# A nanobody against a ComEC/Rec2 family competence protein

The target is a ComEC/Rec2 family competence protein from Bacilli, possibly a single domain of it: MKTIDYLILTHFDKDHVGGADTVLNEVEVLHVITPNYESDRKEYKEYLEAVEAHEIFPIKLTNVFHFNLGSAEFTINPPLKDTYSGDNDYSLVMSVKHGKNSFLFAGDAEEERLTELIESGNLEHTFLKVPHHGRYNDKSSEFFNSIQPNYAVITSSDKHPEEKEVVDALKQLGTEIFVTRNGDIFISSDGESLRITQYQ

The starting binder is a nanobody (VHH) of 119 residues: QVQLVESGGGLVQAGGTLKLSCAASGSISSLNRMAWYRQAPGKQRELVASIRINGTLYYADSVKGRFTISKDNAENTLYLRMNSLKPEDTAVYYCKADEIERSELEHYWGQGTQVTVSS

Here is the predicted structure of the unmutated complex.
């Protein structure tokens, strides 16, 4: 039987909470982890109906949450404020440690959330999944500088490509950049080394 | 296959100066990044300073203006000159090198050298 240990919703915009009800109806989900806010979106209400139907109590994070899967250590950092100007800044930010490798997934975090992350410290990571599909804001350069990544992946499309300012800021750091619009990106870690390959 | 050995740590009074060295077993000119980290008792290891193959320098805010990272490719040695030392600089200092070859990143760490700054 299909079972998922953790379903993590970074925030509740349509693209991120849409389809959560389908996952909940089709697979056994042991834990649901979300930021601590509510949304008016139809997709969020559909999600709420699904969690109620399956008698799941989501963990609405107000504090850092830790869990392990095998030898990988996961840390979920919730937003620090009660309210933000938009859904993107409610993003949960996930850090994964696997031996000598570390991975940061910053959701769609924008200026307000990035400021919080920078001020919290301890941001250095081997790998960065670039927030907000590679859109640039006034905190982007400082955020990347705080991370000092060896590798960065940008999830972008031909219709909505990554912004030049993001690419330039990462190149300034010497970061090797991969964009998903150029083909599938495969990343493997054995805890000692990290391999990234891209197929076109 | 790069071995890193730190030296130059010790006990020093506040306001003093130390120079740490990290001797590498092979060429450092092609390493993508070299860095100094430190770990104080009960704290997480933190990045102090780094130098990338393209010459880009980074310094943590806590050490800017006081510490200088440099490397000598001929001697295969990374340095950290620490001026105006404070008790909060007390930590084990680690040398790190990052090498990327054929799409594979390798991490190399030294064993660390103790720096103790007395008030």
């Amino acid at each position: 039987m299909k079972t998922i240990d953790y379903l993590i919703l970074t925030h509740f915009d349509k693209d991120h909470v849409g389809g959560a009800d389908t996952v909940l109806n089709e697979v056994e989900v042991l834990h649901v982890i979300t930021p601590n806010y509510e949304s008016d979106r139809k997709e969020y209400k559909e999600y709420l109906e699904a969690v109620e139907a399956h008698e799941i109590f989501p963990i609405k994070l107000t504090n850092v949450f830790h869990f392990n899967l095998g030898s990988a250590e996961f840390t979920i950092n919730p937003p620090l404020k009660d309210t933000y100007s938009g859904d993107n800044d409610y993003s949960l930010v996930m850090s994964v440690k696997h031996g000598k490798n570390s991975f940061l997934f910053a959701g769609d975090a924008e200026e307000e959330r990035l400021t919080e992350l920078i001020e919290s410290g301890n941001l250095e990571h081997t790998f960065l999944k670039v927030p907000h599909h590679g859109r640039y804001n006034d905190k982007s350069s400082e955020f990347f500088n705080s991370i000092q990544p060896n590798y960065a992946v940008i999830t972008s499309s031909d219709k909505h490509p990554e912004e030049k300012e993001v690419v330039d800021a990462l190149k300034q750091l010497g970061t090797e950049i991969f964009v998903t619009r150029n083909g599938d990106i495969f990343i493997s870690s054995d805890g000692e080394s990290l391999r990234i390959t891209q197929y076109q | 296959q790069v071995q890193l050995v730190e030296s130059g740590g010790g006990l020093v009074q506040a306001g003093g100066t130390l120079k740490l060295s990290c001797a590498a077993s092979g060429s450092i000119s092609s390493l993508n990044r070299m860095a100094w980290y430190r770990q104080a008792p009960g704290k997480q290891r933190e990045l102090v300073a780094s130098i990338r193959i393209n010459g880009t320098l980074y310094y943590a805010d806590s050490v800017k203006g006081r510490f200088t990272i440099s490397k000598d490719n001929a001697e295969n040695t990374l340095y950290l000159r620490m001026n105006s030392l404070k008790p909060e600089d007390t930590a084990v200092y680690y040398c790190k090198a990052d090498e990327i070859e054929r799409s594979e990143l390798e991490h190399y760490w030294g064993q660390g050298t103790q720096v103790t700054v007395s008030s």

## The site

The site on the target takes in a strand running through L194, R195 and I196, neighbouring strand residues such as Y151 and E176, the end of a helix at Q172 and L173, and loops bearing K100, E124, Q148 and N150. In the starting complex, the binder's CDR3 lies along the L194 strand, CDR2 reaches the helix end, and CDR1 joins framework residues around E124.

All structures and binding outcomes described here come from computation, and none has been measured. Residues are numbered sequentially along each chain, without an antibody numbering scheme. Every mutation is in the binder, and each mutant is compared with the template, the best design up to that point.

## Contacts with Y151 and E124

The predicted binding outlook for I100→V is strongly negative. In the template, this CDR3 isoleucine packs against the aromatic ring of the target's Y151. Valine keeps the branched, nonpolar character but is one carbon shorter, and the mutant has no reliably modelled pose. The shorter side chain may fail to reach the ring, although so small a contact hardly explains so large an effect.

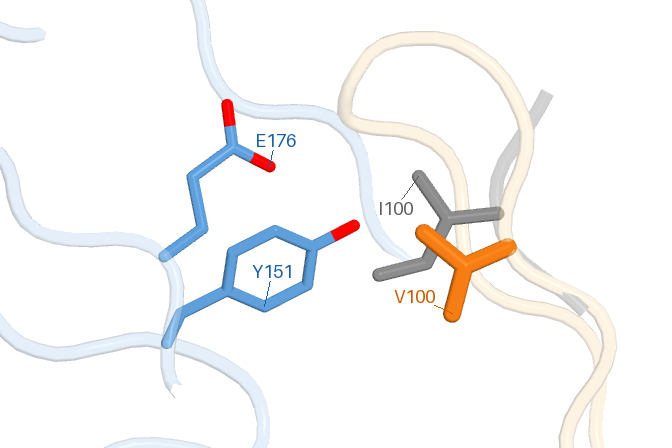
I100→V beside the target's Y151 and E176, with the old side chain in gray, the new one in orange and target residues in blue. Each close-up shows one of several predicted models, with close polar atoms joined by dashes; the text follows the consensus of the predictions, so the two can differ.

The mutant carrying R33→T is predicted to bind far less well than the template. R33, in CDR1, forms a salt bridge with the target's E124, which the binder's framework residues Y37 and L47 also touch. Threonine has neither the charge nor the reach of arginine, and no dependable complex emerges. The likely reason is that the E124 carboxylate, hemmed in by the binder, needs a positive partner.

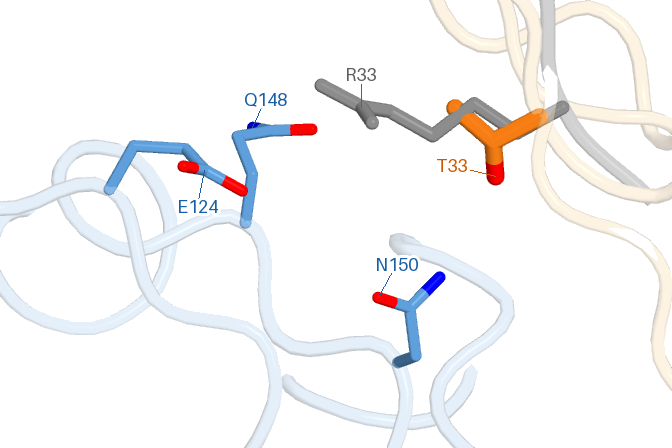
R33→T with the target's E124, Q148 and N150.

## CDR3 at N150 and L194

L105→Q makes predicted binding much weaker. The CDR3 leucine rests against the target's N150, Y151 and L194, while its backbone hydrogen-bonds to the backbone of L194. Glutamine puts a polar amide in place of the nonpolar tip, and the mutant cannot be placed on the target with confidence. Burying an amide costs it its bonds to water, which this spot probably cannot repay.

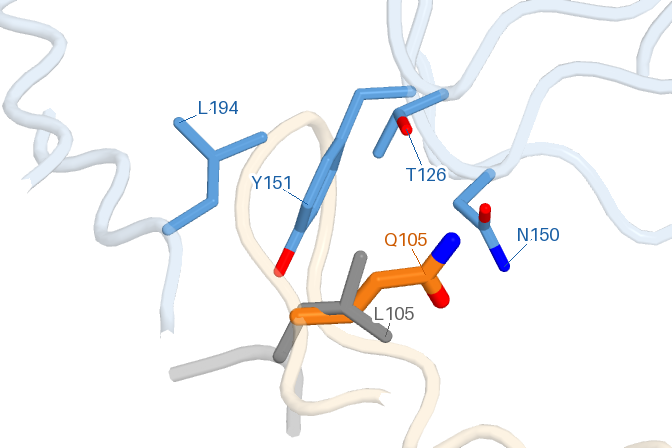
L105→Q laid onto the template's pose, with the target's T126, N150, Y151 and L194.

With D98→E, binding is expected to be greatly diminished. D98, also in CDR3, hydrogen-bonds to the target's N150. Glutamate offers the same carboxylate one methylene farther out, yet gives no trustworthy pose. Charge alone is evidently insufficient, and the bond may depend on holding the carboxylate at just the right distance.

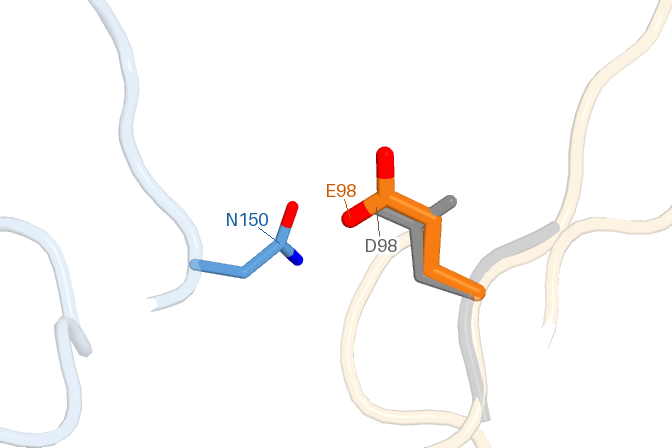
D98→E superimposed on the template's pose, near the target's N150.

For L105→F, the computed outlook is very unfavorable. Phenylalanine preserves the hydrophobicity that leucine brings to the target's Y151 and L194, but as a larger, rigid ring, and the binder's position becomes uncertain. The space appears to select for shape too. An oversized side chain could push the loop away and strain its backbone bond to L194.

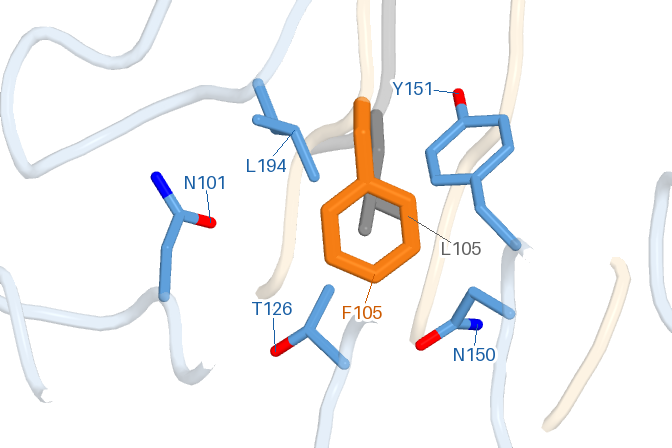
L105→F overlaid on the template's pose, among the target's N101, T126, N150, Y151 and L194.

A binder bearing L105→H also falls far short of the template in predicted binding. Histidine is smaller than phenylalanine, but it is still flat and its ring nitrogens need polar partners. No convincing pose replaces leucine's packing on the target's N150, Y151 and L194. Histidine plausibly combines the drawbacks of glutamine's polarity and phenylalanine's shape.

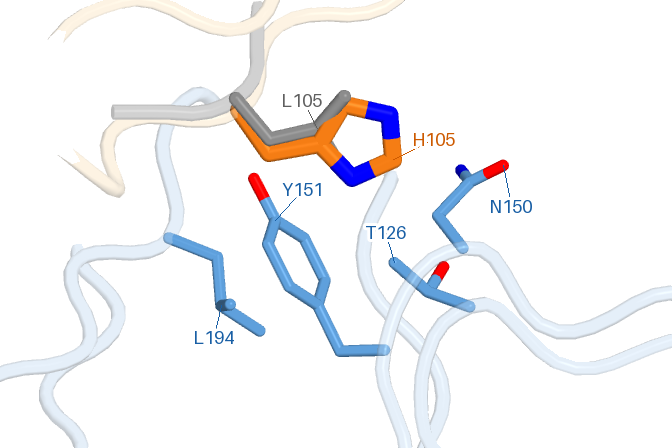
L105→H with the target's T126, N150, Y151 and L194.

L105→I weakens modelled binding, though less severely than the other substitutions at this position. Isoleucine matches leucine in size and hydrophobicity but branches one carbon nearer the backbone, and it too leaves the pose unresolved. The comparison suggests that aliphatic character helps, while a good fit against the target's Y151 and L194 requires leucine's own branching.

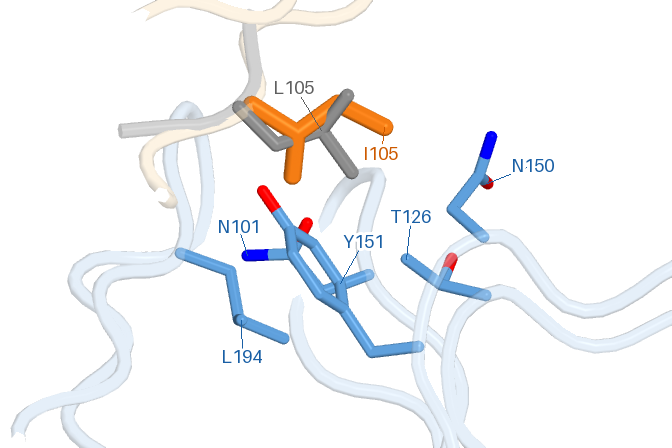
L105→I among the target's N101, T126, N150, Y151 and L194.

When D98→I is examined, predicted binding drops sharply. Isoleucine's side chain cannot form the hydrogen bond that aspartate makes with the target's N150, and no credible complex is found. A hydrocarbon here would probably leave the N150 amide covered but unpartnered.

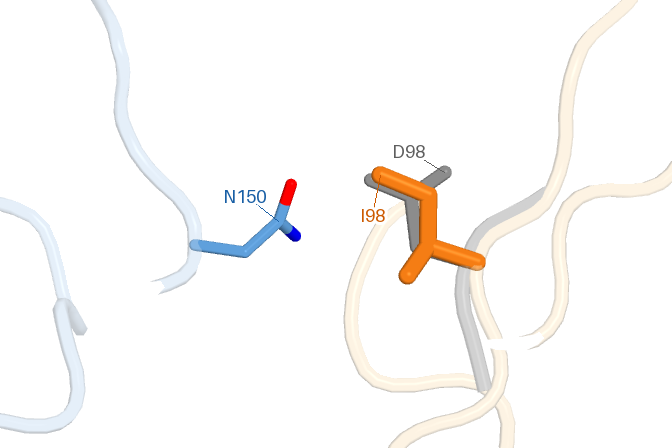
D98→I placed on the template's pose, next to the target's N150.

The prediction for D98→T is likewise strongly negative. Threonine can hydrogen-bond, but its hydroxyl is neutral and sits closer to the backbone than aspartate's oxygens, and the mutant again lacks a well-defined pose. Taken with glutamate and isoleucine, this suggests that the target's N150 needs both the chemistry and the length of aspartate.

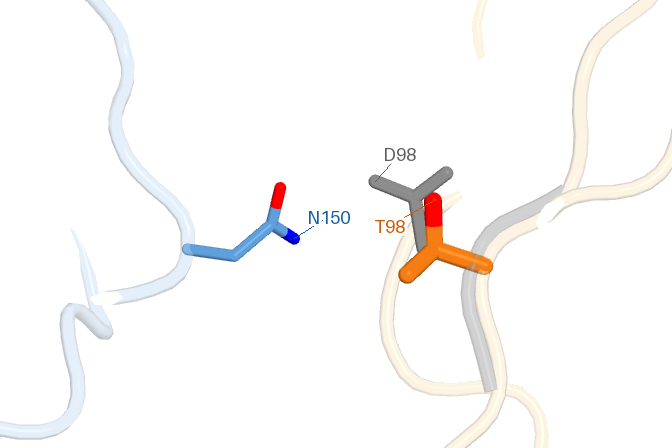
D98→T laid onto the template's pose, beside the target's N150.

## CDR2 at the helix end

The mutant with T56→A outperforms the template in predicted binding. T56, in CDR2, hydrogen-bonds to the backbone of the target's Q172. Alanine gives up that bond and packs against the target's L173, while the binder's R52 stops packing on that same leucine. A small nonpolar group may let the loop settle more comfortably against the helix end, and an exposed hydrogen bond is often worth little because water can supply it equally well. T56→A is carried into the template.

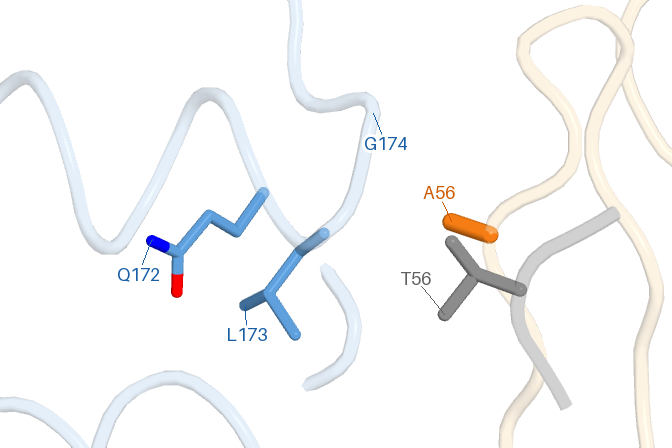
T56→A with the target's Q172, L173 and G174.

## The R195 strand and the surface around Q148

E104→D makes computed binding stronger. In the current template, this CDR3 glutamate touches and hydrogen-bonds to the target's S193. The shorter aspartate instead lies against the target's R195 and forms a salt bridge with it.

The neighbouring binder residues adjust as well. S103 and L105 gain backbone hydrogen bonds to the target's Y151, and S103 gains a bond to E176 while losing its backbone pairing with I196. The benefit may therefore come from a reseating of the loop as much as from the charge pair. E104→D joins T56→A in the template.

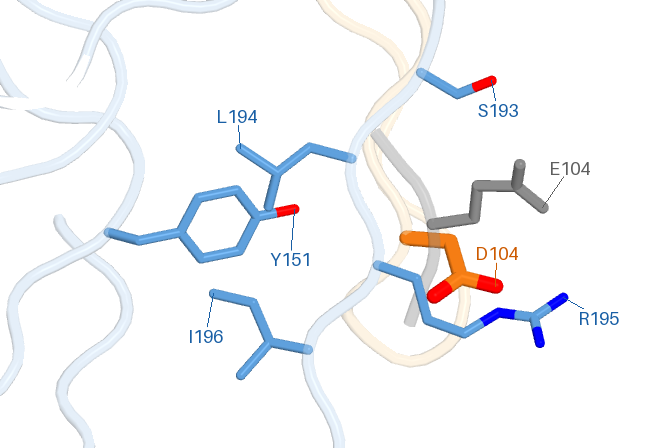
E104→D with the target's Y151, S193, L194, R195 and I196.

Y58→F is expected to diminish binding greatly. The CDR2 tyrosine packs on the target's Q148. Phenylalanine keeps that contact and adds packing on N145, and the binder's N54 gains a hydrogen bond to the backbone of the target's K171. These contacts do not explain the loss. The missing hydroxyl may suit such amide-rich surroundings, but that is conjecture, and the template keeps its tyrosine.

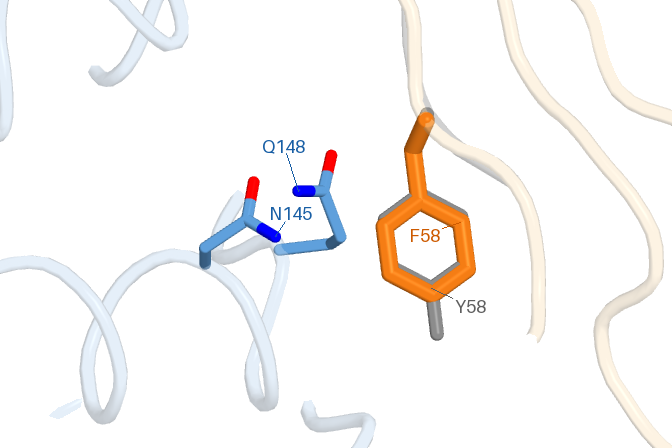
Y58→F against the target's N145 and Q148.

The modelled outlook for I100→Y is very poor. In the present template, the binder's I100 only grazes the target's N150, Y151 and E176. Tyrosine is much bulkier, and the mutant yields no reliable pose. Since the smaller valine also fares badly, isoleucine may matter for a close fit or for shaping CDR3, despite its light contact with the target.

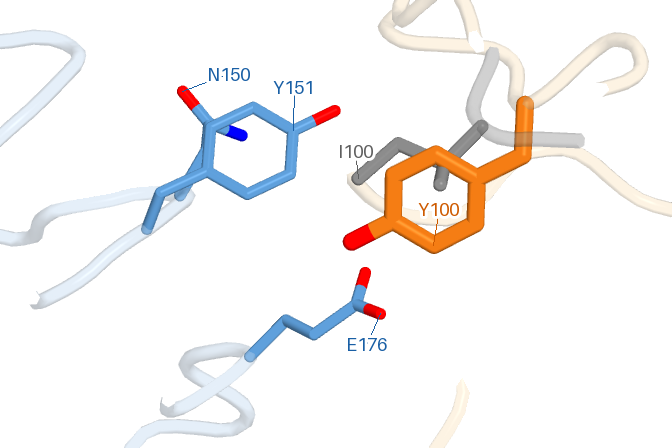
I100→Y overlaid on the template's pose, near the target's N150, Y151 and E176.

The binder carrying D104→N is predicted to bind better than the template. Asparagine is nearly the same shape as aspartate but uncharged, so it keeps the packing on the target's R195 and forfeits the salt bridge. Meanwhile, the binder's S103 regains its backbone pairing with the target's I196. The charge pair is thus dispensable, perhaps because a neutral amide costs less to strip of water and lets the loop lie closer to the strand. The template now holds A56 and N104.

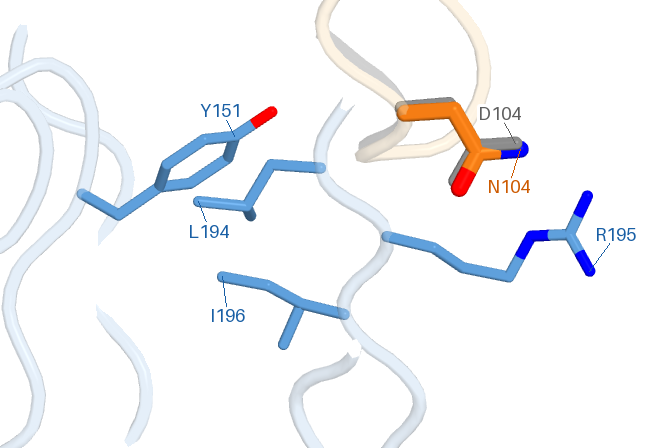
D104→N with the target's Y151, L194, R195 and I196.

N104→I leaves predicted binding about the same. Isoleucine packs on the target's R195 as asparagine does, and the binder's I100 gains packing on Y151. In exchange, S103 and L105 lose their backbone bonds to the target's Y151, and S103 loses its bond to E176. Nonpolar contact appears to offset the lost polar bonds, and the template retains N104.

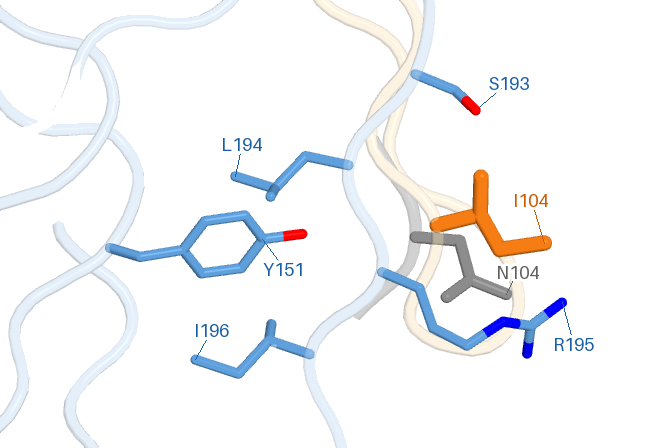
N104→I with the target's Y151, S193, L194, R195 and I196.

## The interface as a whole

The best design is T56→A + E104→N, with the change at position 104 reached by way of aspartate. It is predicted to bind far better than the starting nanobody, and its interface is modelled with confidence.

Its sequence is: QVQLVESGGGLVQAGGTLKLSCAASGSISSLNRMAWYRQAPGKQRELVASIRINGALYYADSVKGRFTISKDNAENTLYLRMNSLKPEDTAVYYCKADEIERSNLEHYWGQGTQVTVSS

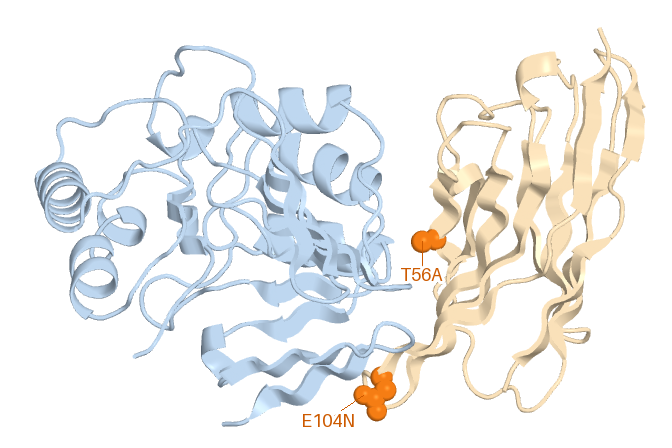
The final complex, with the target in pale blue, the binder in pale orange and the side chains that differ from the start as orange spheres.

The predictions favor a binder whose CDR3 pairs with the target's strand, backbone to backbone, through S103 at I196 and L105 at L194. Position 105 calls for leucine against the target's Y151, with polar, aromatic and differently branched replacements all disfavored. They also favor aspartate at 98 for the target's N150, arginine at 33 for E124, tyrosine at 58 over Q148, and isoleucine at 100 over a smaller or bulkier residue. Further support comes from the binder's Y37 and L47 at E124, R52 and N54 along the target's backbone, and H107 at K100 and N101, though these positions are untested.

The predicted gains lie at binder positions 56 and 104. The first prefers a small nonpolar side chain against the target's L173. The second prefers a compact, neutral one against R195, where asparagine and isoleucine serve about equally. The predictions argue against keeping a hydrogen bond or salt bridge at these positions for its own sake, and against treating conservative substitutions as safe at 58, 98, 100 or 105, where a single methylene, hydroxyl or branch point changes the outcome.